An exposed β-strand edge poses a twofold chemical problem: its backbone needs hydrogen-bond partners, while the mixed polar and apolar surface beside it needs matching side chains. Here an 80-residue minibinder meets such an edge on an SCP domain-containing protein from Pentapetalae. All structures and outcomes are computed predictions, not laboratory measurements.

Target sequence: MGFQHYWQLVCVVFIYTLHFIYAHSAPHDYVKAHNVVRKEVGLAPVKWNTSIAKFAESYAHKRKSDCALVHSRNKMYGENIALGYGPNGEFSGLDAVKLWVDEKAYYNYESNSCRPSKMCGHYTQIVWKKSTHIGCGRAKCQNNAYFVTCNYYPPGNYIGEKPY

Starting binder: MEDYKIEDNMVPIEVLKMSEEEIEEAVREYYEEMGRQNGMSEEEVERYFNNLMEMALKAKKEGKGFKVSSYHERRKEKKQ

Computed backbone of the complex, before any changes:
């Protein structure tokens, strides 16, 4: 194996390493994705909270064995969870946030309702004015899907209340 | 003074590798289990099922990957 083949192997390993790093979302990425959407509707930015994040990461780890789409039942937090993989086998934290934000298309602010037969409660939690802190976690399941969770404090999505 | 009932809501599944029949079975199994665990009404189950099926079938038609997600809602009961 010559020097040229070593360099090609190093490049391949480096590309896979970068792909792995990109697939994990850092705290700043989750916060930024939330705050872009919150700014669009005139809200104060949410802040990362390490205690909430530790809870979210621990819970995502717990779900690795069964990969079930099941909520934590922690009454302290609002909660958005997602499970799956994309066409290339990856499912990042930002991929999950995008799914949740895309529900904006179904939300009618004036009536405070979702389009008939649609759900928009991931979006309404993201733009919940009174939610000030978030923490998120992600884990790869034994079945190779990914489990992503974000927790919100104070919790939002009180039925009958507008998010903002 | 008021308590809130927390309600779970599931959203999309992977559809690229599944038939419509397989998707329907998976979604039905999920909502039946959640209904038992959380005391979901038949109306709630139907709403969630129809919404997820529409999303799943659209994603399949478009040749996209698919994911499921869920969020909480809080219904006023006891908290004030």
């Amino acid at each position: 194996m010559g020097f040229q083949h070593y360099w090609q192997l190093v490049c391949v390993v480096f590309i896979y390493t970068l792909h792995f790093i990109y697939a994990h979302s850092a705290p700043h990425d989750y916060v930024k994705a939330h705050n872009v959407v919150r700014k669009e509707v005139g809200l104060a930015p949410v802040k990362w909270n390490t205690s909430i994040a530790k809870f979210a990461e621990s819970y995502a780890h717990k779900r690795k064995s069964d990969c079930a789409l099941v909520h934590s039942r922690n009454k302290m937090y609002g909660e958005n969870i997602a499970l799956g993989y994309g066409p290339n086998g990856e499912f990042s934290g930002l991929d999950a946030v995008k799914l949740w934000v895309d529900e904006k298309a179904y939300y009618n602010y004036e009536s405070n309702s979702c389009r008939p037969s649609k759900m928009c409660g991931h979006y309404t939690q993201i733009v919940w004015k009174k939610s000030t802190h978030i923490g998120c976690g992600r884990a790869k399941c034994q079945n190779n899907a990914y489990f992503v969770t974000c927790n919100y404090y104070p919790p939002g999505n009180y039925i009958g209340e507008k998010p903002y | 003074m008021e308590d809130y009932k927390i309600e779970d809501n599931m959203v999309p599944i992977e559809v690229l590798k599944m038939s419509e029949e397989e998707i329907e079975e998976a979604v039905r199994e999920y909502y039946e289990e959640m209904g038992r665990q959380n005391g979901m009404s038949e109306e709630e189950v139907e709403r969630y099922f129809n919404n997820l099926m529409e999303m799943a079938l659209k994603a399949k038609k478009e040749g996209k990957g698919f994911k499921v997600s869920s969020y909480h809602e809080r219904r006023k009961e006891k908290k004030q």

The binder's second strand pairs with the target strand running from Gly78 to Tyr85, and its first strand and loops add flanking contacts. Each variant is built on and compared with the template, the best design so far. Swapped residues always belong to the binder.

Variant 1 is Asn38→Gln + Phe66→Asp + Arg74→Leu. Loop residue Asn38 grazes target Arg73. In the second strand, Phe66 grazes target Tyr85, and Arg74 hydrogen-bonds to the backbone of target Lys75 and Tyr77. Relative to the template, the swaps make the predicted interaction weaker. The binder cannot be placed reliably; leucine's inability to form side-chain hydrogen bonds is one possible cause.

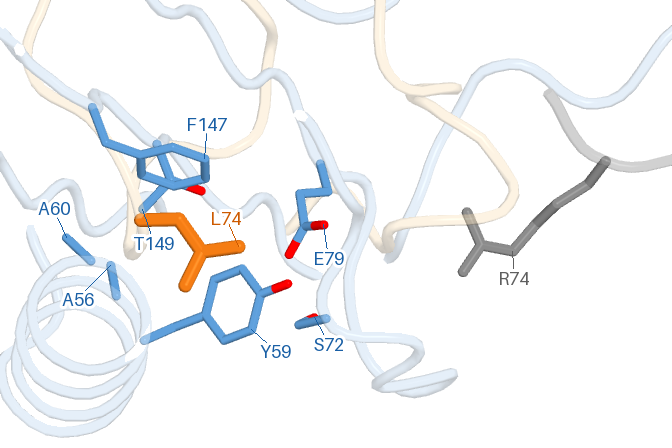
Arg74→Leu laid onto the template's pose, with the old side chain gray, the new one orange, and target residues including Tyr59, Ser72 and Glu79 blue. In every panel, a dashed line is a polar contact in that particular model; some don't hold up in repeat predictions, and the text doesn't count them.

Variant 2, Ser69→Val + His72→Gln + Glu73→Val, alters the second strand. Ser69 touches target Ala82 and hydrogen-bonds to target His122, His72 hydrogen-bonds to target His71, Glu79 and Asn157, and Glu73 rests against target Ile159. The mutant is predicted to bind more avidly and becomes the template.

Val69 gives up serine's hydrogen bond but adds target Leu99 and Trp100, and Val73 adds target Asn157. Gln72 still touches target His71 but keeps only the hydrogen bond to target Asn157. Binder Val11 gains target Met119, while some loop contacts lapse. Apolar burial and valine's preference for strands may outweigh the losses, though no swap can be credited alone.

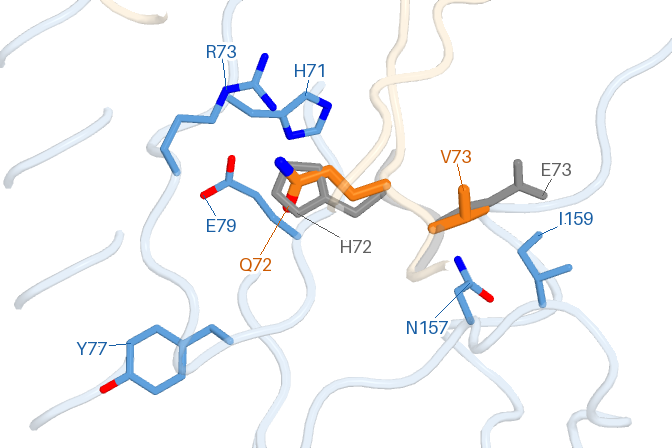
His72→Gln + Glu73→Val with target His71, Glu79, Asn157 and Ile159.

Variant 3 is Glu33→Pro + Gln72→Arg + Val73→Leu. Loop residue Glu33 has no lasting target partner, Gln72 lies against target His71, and Val73 meets target Asn157 and Ile159. With these swaps in place, the target is expected to be engaged far worse. No dependable complex emerges. Arginine may be too long here, or proline may distort the loop.

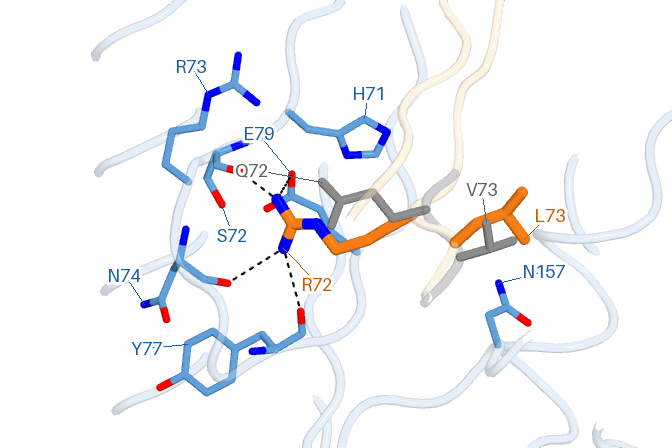
Gln72→Arg + Val73→Leu with target His71, Arg73, Glu79 and Asn157.

Variant 4 combines Glu33→Met + Phe66→Tyr + Tyr71→Glu. Glu33 lacks a regular contact, Phe66 pairs backbones with target Tyr85, and Tyr71 covers target Met119, Gly121 and His122. Modelling says the swaps greatly weaken the interface. The new contacts are uncertain, but a carboxylate is plausibly a poor substitute for a ring lying against methionine and glycine.

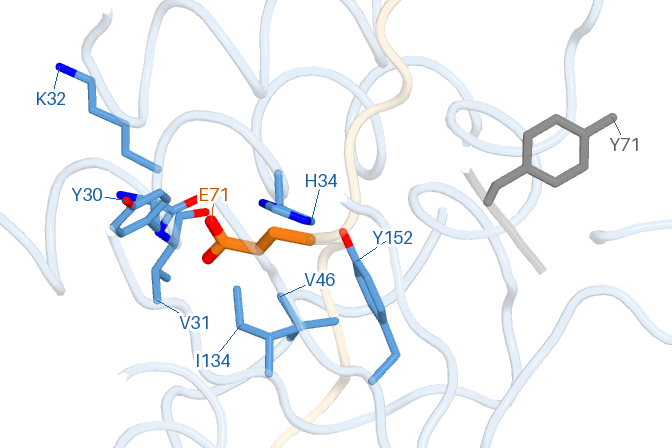
Tyr71→Glu laid onto the template's pose, with target Tyr30, His34, Val46 and Tyr152.

Variant 5 is Phe66→Tyr + Val69→Ala + Arg74→Glu. Phe66 pairs with target Tyr85, Val69 reaches target Leu99 and Trp100, and Arg74 bonds to target Lys75 and Tyr77. When introduced into this binder, the swaps severely impair predicted binding. No pose is trustworthy. Alanine would bury less surface, and glutamate cannot donate hydrogen bonds to backbone carbonyls, so both may contribute.

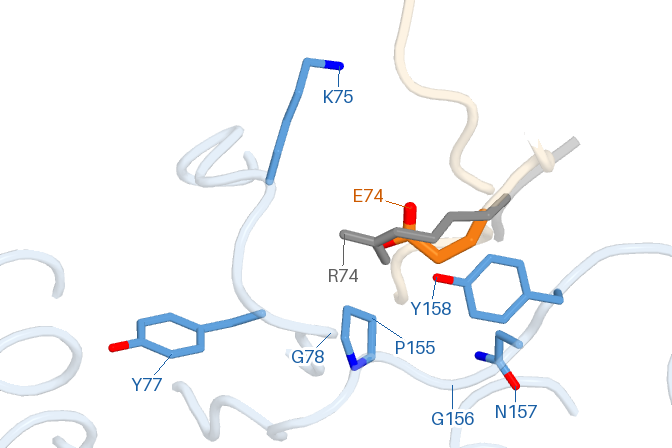
Arg74→Glu with target Lys75, Tyr77, Pro155 and Tyr158.

Variant 6 carries Met10→Lys + Ile13→Thr + Ser70→Asn. First-strand Met10 touches target Leu69, and loop residue Ile13 has no consistent partner. Second-strand Ser70 pairs with target Ile81 and hydrogen-bonds to target His71. Relative to the template, the computed interaction is far weaker. The geometry is unresolved; asparagine may crowd the paired strands, and lysine would put charge beside a leucine.

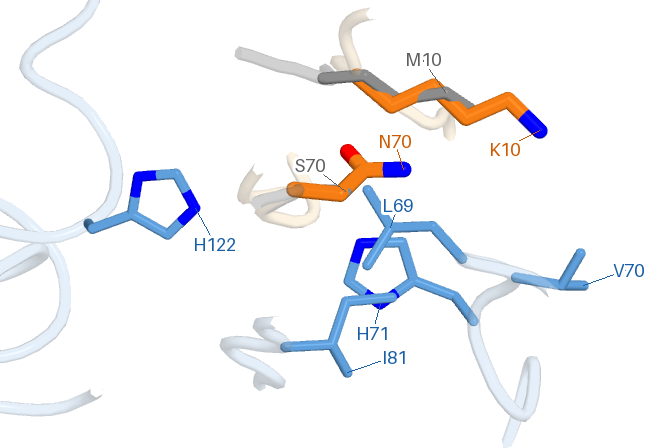
Ser70→Asn + Met10→Lys with target Leu69, His71, Ile81 and His122.

Variant 7 is Tyr4→Phe + Ile6→Tyr + Gln72→Asn. First-strand Tyr4 and Ile6 touch target Tyr158 and Lys75, respectively, and Gln72 touches target His71. The mutant is expected to bind about as the template does and is not kept. Asn72 gains hydrogen bonds to the backbone of target Glu79, but Phe4 only brushes target Lys75 and Tyr6 finds no stable partner. Gains and losses may cancel.

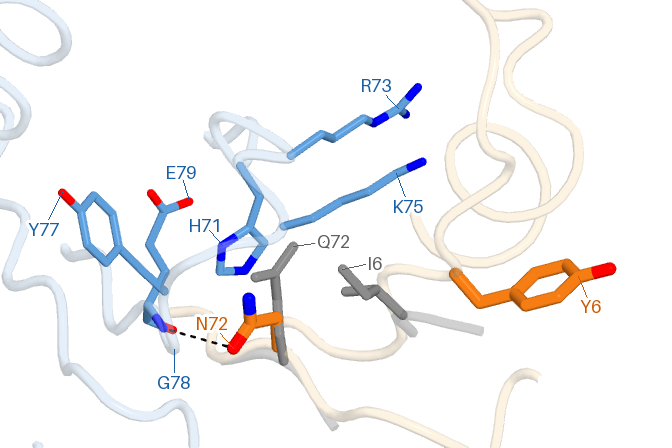
Gln72→Asn + Ile6→Tyr with target His71, Lys75, Gly78 and Glu79.

Variant 8 is Tyr30→Met + Asn38→Gln + Arg74→Ser. Loop residue Tyr30 skims target Ala68 to Val70, Asn38 hydrogen-bonds to target Arg73, and Arg74 to target Lys75 and Tyr77. With these swaps in place, the target is predicted to be engaged worse. The binder's position is in doubt, but serine is probably too short to reach arginine's partners.

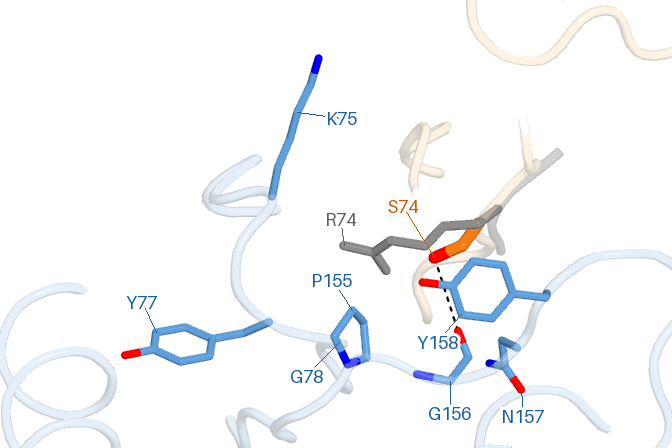
Arg74→Ser with target Lys75, Tyr77, Pro155 and Tyr158.

Variant 9 is Tyr30→Trp + Glu33→Asp + Arg74→Phe. Tyr30 lightly touches the target around Leu69, Glu33 has no fixed partner, and Arg74 lies against target Pro155 and Tyr158 while bonding to target Lys75 and Tyr77. Modelling says the swaps weaken the interface.

Phe74 preserves that packing and the backbone pairing with target Asn157 and Ile159, but loses the side-chain hydrogen bonds, suggesting that bulk alone does not replace arginine. Trp30 and Asp33 make no lasting contact, and binder Asn9 and Val11 leave target Met119, which may also matter.

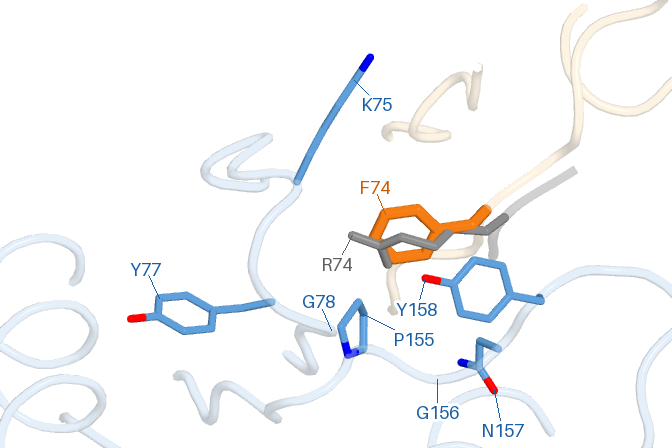
Arg74→Phe with target Lys75, Tyr77, Pro155 and Tyr158.

Variant 10 combines Lys67→Tyr + Val69→Trp + Arg74→Ile. Second-strand Lys67 lies along target Phe91 and Leu99, Val69 sits among target Ala82, Leu99, Trp100 and His122, and Arg74 bonds to the target backbone. When introduced together, the swaps sharply impair predicted binding. No convincing arrangement results. Tryptophan may overfill valine's space, and isoleucine offers no side-chain donor.

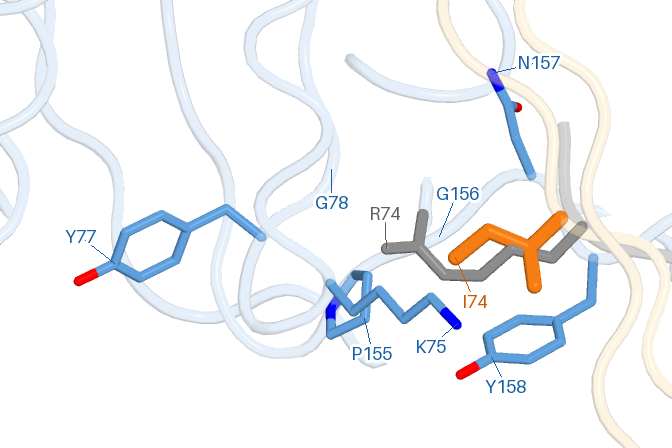
Arg74→Ile with target Lys75, Tyr77, Pro155 and Tyr158.

Variant 11 is Tyr30→Phe + Val69→Asn + Gln72→Glu. Tyr30 skims target Leu69, Val69 meets target Leu99 and Trp100, and Gln72 touches target His71. Relative to the template, the modelled interaction is much weaker. Contacts cannot be assigned securely. Asparagine's amide may be costly to bury, and Glu72 could be repelled by target Glu79.

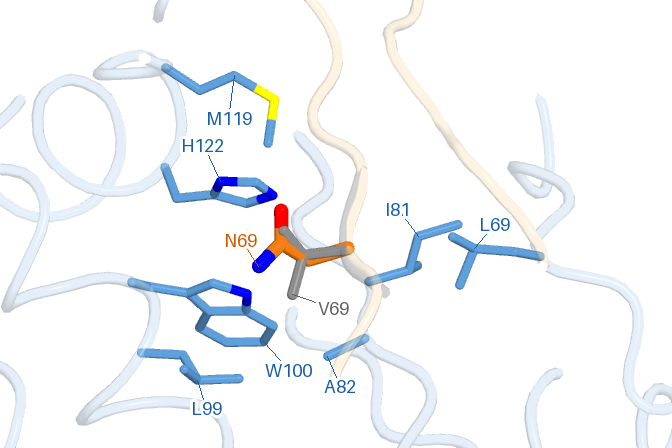
Val69→Asn with target Ala82, Leu99, Trp100 and His122.

Variant 12 is Tyr4→Arg + Lys17→Arg + Val69→Ser. Tyr4 touches target Tyr158, loop residue Lys17 grazes target Tyr85, and Val69 reaches target Leu99 and Trp100. The mutant is predicted to bind about as the template does, so the template stays.

Ser69 trades those apolar contacts for a hydrogen bond to target His122, which may compensate. Arg4 approaches the like charge of target Lys75, Arg17 has no steady partner, and binder Asp8 loses its salt bridge to target Arg73. The contacts do not fully explain this tolerance, but valine is apparently not essential.

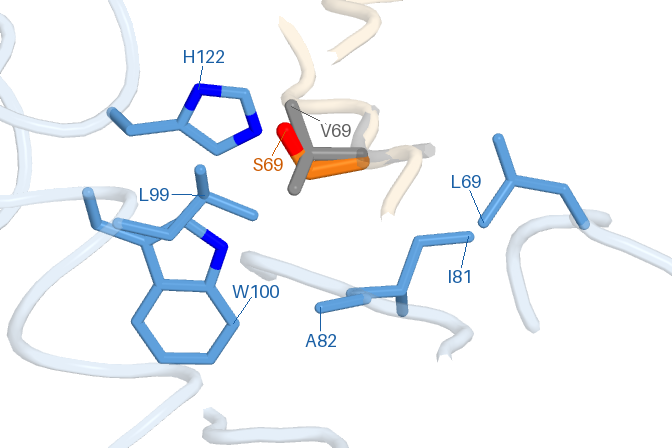
Val69→Ser with target Ala82, Leu99, Trp100 and His122.

Variant 13 carries Arg47→Lys + Val69→Ser + Val73→Gln. Loop residue Arg47 makes no persistent contact, Val69 meets target Leu99 and Trp100, and Val73 meets target Asn157 and Ile159. With these swaps in place, predicted engagement is far worse. The pose is uncertain. Since variant 12 tolerates Ser69, suspicion falls on losing Val73, or both valines together, although Lys47 is not excluded.

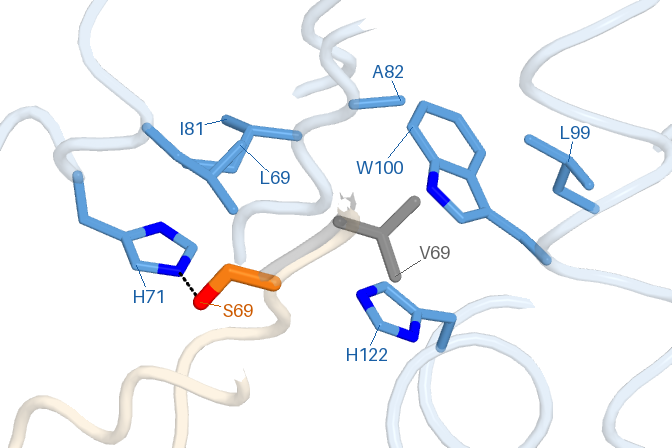
Val69→Ser with target His71, Ala82, Trp100 and His122.

Variant 14 is Ile6→Arg + Asn9→Asp + Phe66→Leu. First-strand Ile6 and Asn9 touch target Lys75 and Met119, respectively, and Phe66 pairs with target Tyr85. Modelling says the swaps greatly weaken the interface. Without a reliable structure the cause is conjectural: Arg6 may repel target Lys75, and Asp9 would bring charge to a methionine contact.

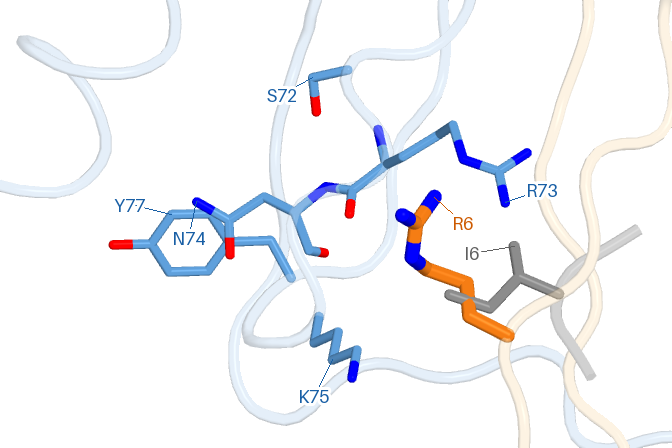
Ile6→Arg with target Arg73, Asn74, Lys75 and Tyr77.

Variant 15 is Asn9→His + Lys61→Arg + Tyr71→Phe. Asn9 touches target Met119, loop residue Lys61 has no regular partner, and Tyr71 covers target Met119, Gly121 and His122. When introduced into this binder, the swaps greatly improve predicted binding, and the variant becomes the template.

His9 and Phe71 keep their predecessors' partners, Arg61 remains unengaged, and binder Met55 gains target Cys67. An imidazole and a hydroxyl-free ring may suit the surface around target Met119, but such similar contacts do not explain the size of the gain or identify the responsible swap.

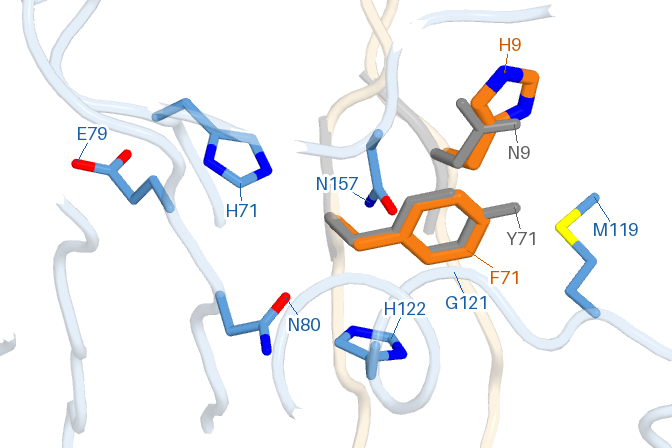
Tyr71→Phe + Asn9→His with target Met119, Gly121 and His122.

Variant 16 is Glu33→Asn + Lys64→Arg + Lys67→Pro. Glu33 has no lasting contact, loop residue Lys64 brushes target Pro87, and Lys67 lies along target Phe91 and Leu99. Relative to the new template, the predicted interaction is far weaker. No clear binding mode emerges. Proline, with its restricted backbone and missing amide hydrogen, may distort the second strand.

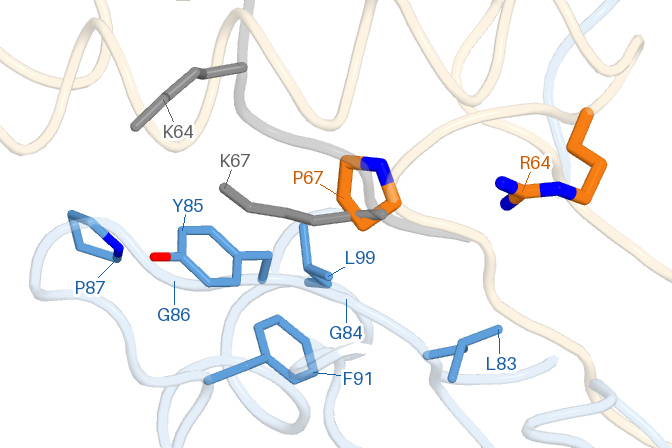
Lys67→Pro + Lys64→Arg with target Tyr85, Pro87, Phe91 and Leu99.

Variant 17 is Asp8→Ser + Lys64→Arg + Lys67→Pro. First-strand Asp8 touches target His71 and forms a salt bridge with target Arg73, Lys64 grazes target Pro87, and Lys67 meets target Phe91 and Leu99. The mutant is expected to bind far less avidly.

Pro67 retains lysine's partners and Arg64 has none. Ser8 keeps target His71 but loses the salt bridge, while binder Asn38 and Ile13 release target Arg73 and Leu99, respectively. Strain from proline would fit both this variant and the preceding one, but it is never separated from Lys64→Arg.

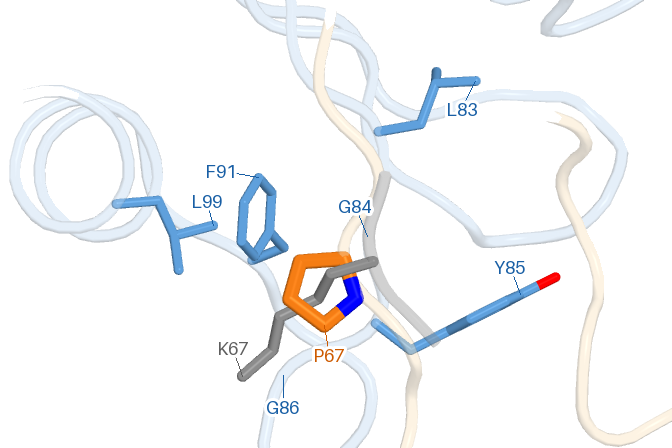
Lys67→Pro with target Leu83, Tyr85, Phe91 and Leu99.

The best design overall is variant 15, which differs from the start by Asn9→His + Lys61→Arg + Ser69→Val + Tyr71→Phe + His72→Gln + Glu73→Val. Its interface is modelled with confidence, and its predicted binding is far better than the starting binder's.

Final binder: MEDYKIEDHMVPIEVLKMSEEEIEEAVREYYEEMGRQNGMSEEEVERYFNNLMEMALKAKREGKGFKVVSFQVRRKEKKQ

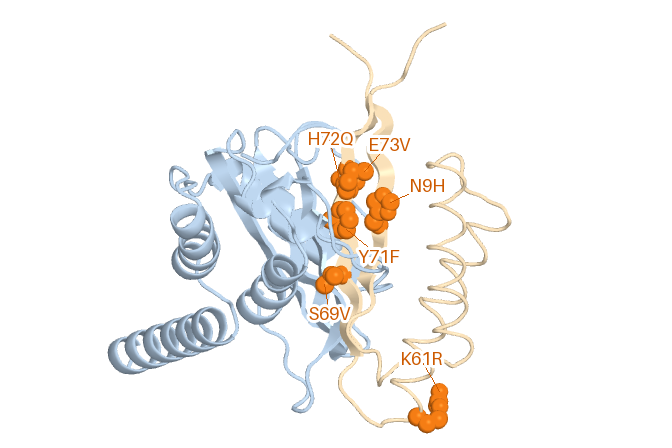
The final complex, with the target pale blue, the binder pale orange, and side chains that differ from the start as orange spheres.

The predictions favor a regular strand across binder positions 66 to 74, pairing with the backbone of target Tyr85, Leu83, Ile81, Asn157 and Ile159. Along it, they favor valine at 69 against target Leu99 and Trp100, with serine sometimes tolerated; a small hydrogen-bonding serine at 70; an aromatic ring at 71 over target Met119 and Gly121; a neutral amide at 72; and valine at 73. At 74 they favor arginine, whose long side chain donates hydrogen bonds to the target backbone; every variant replacing it fares worse. In the best design, binder Lys67 and Val68 add packing, His9 meets target Met119, and Asp8 and Asn38 hold target Arg73.

The predictions disfavor combinations with proline at 67, tryptophan or asparagine at 69, asparagine at 70, charge at 71 or 72, or longer side chains at 73. Because the swaps always come in groups, each of these preferences remains an inference.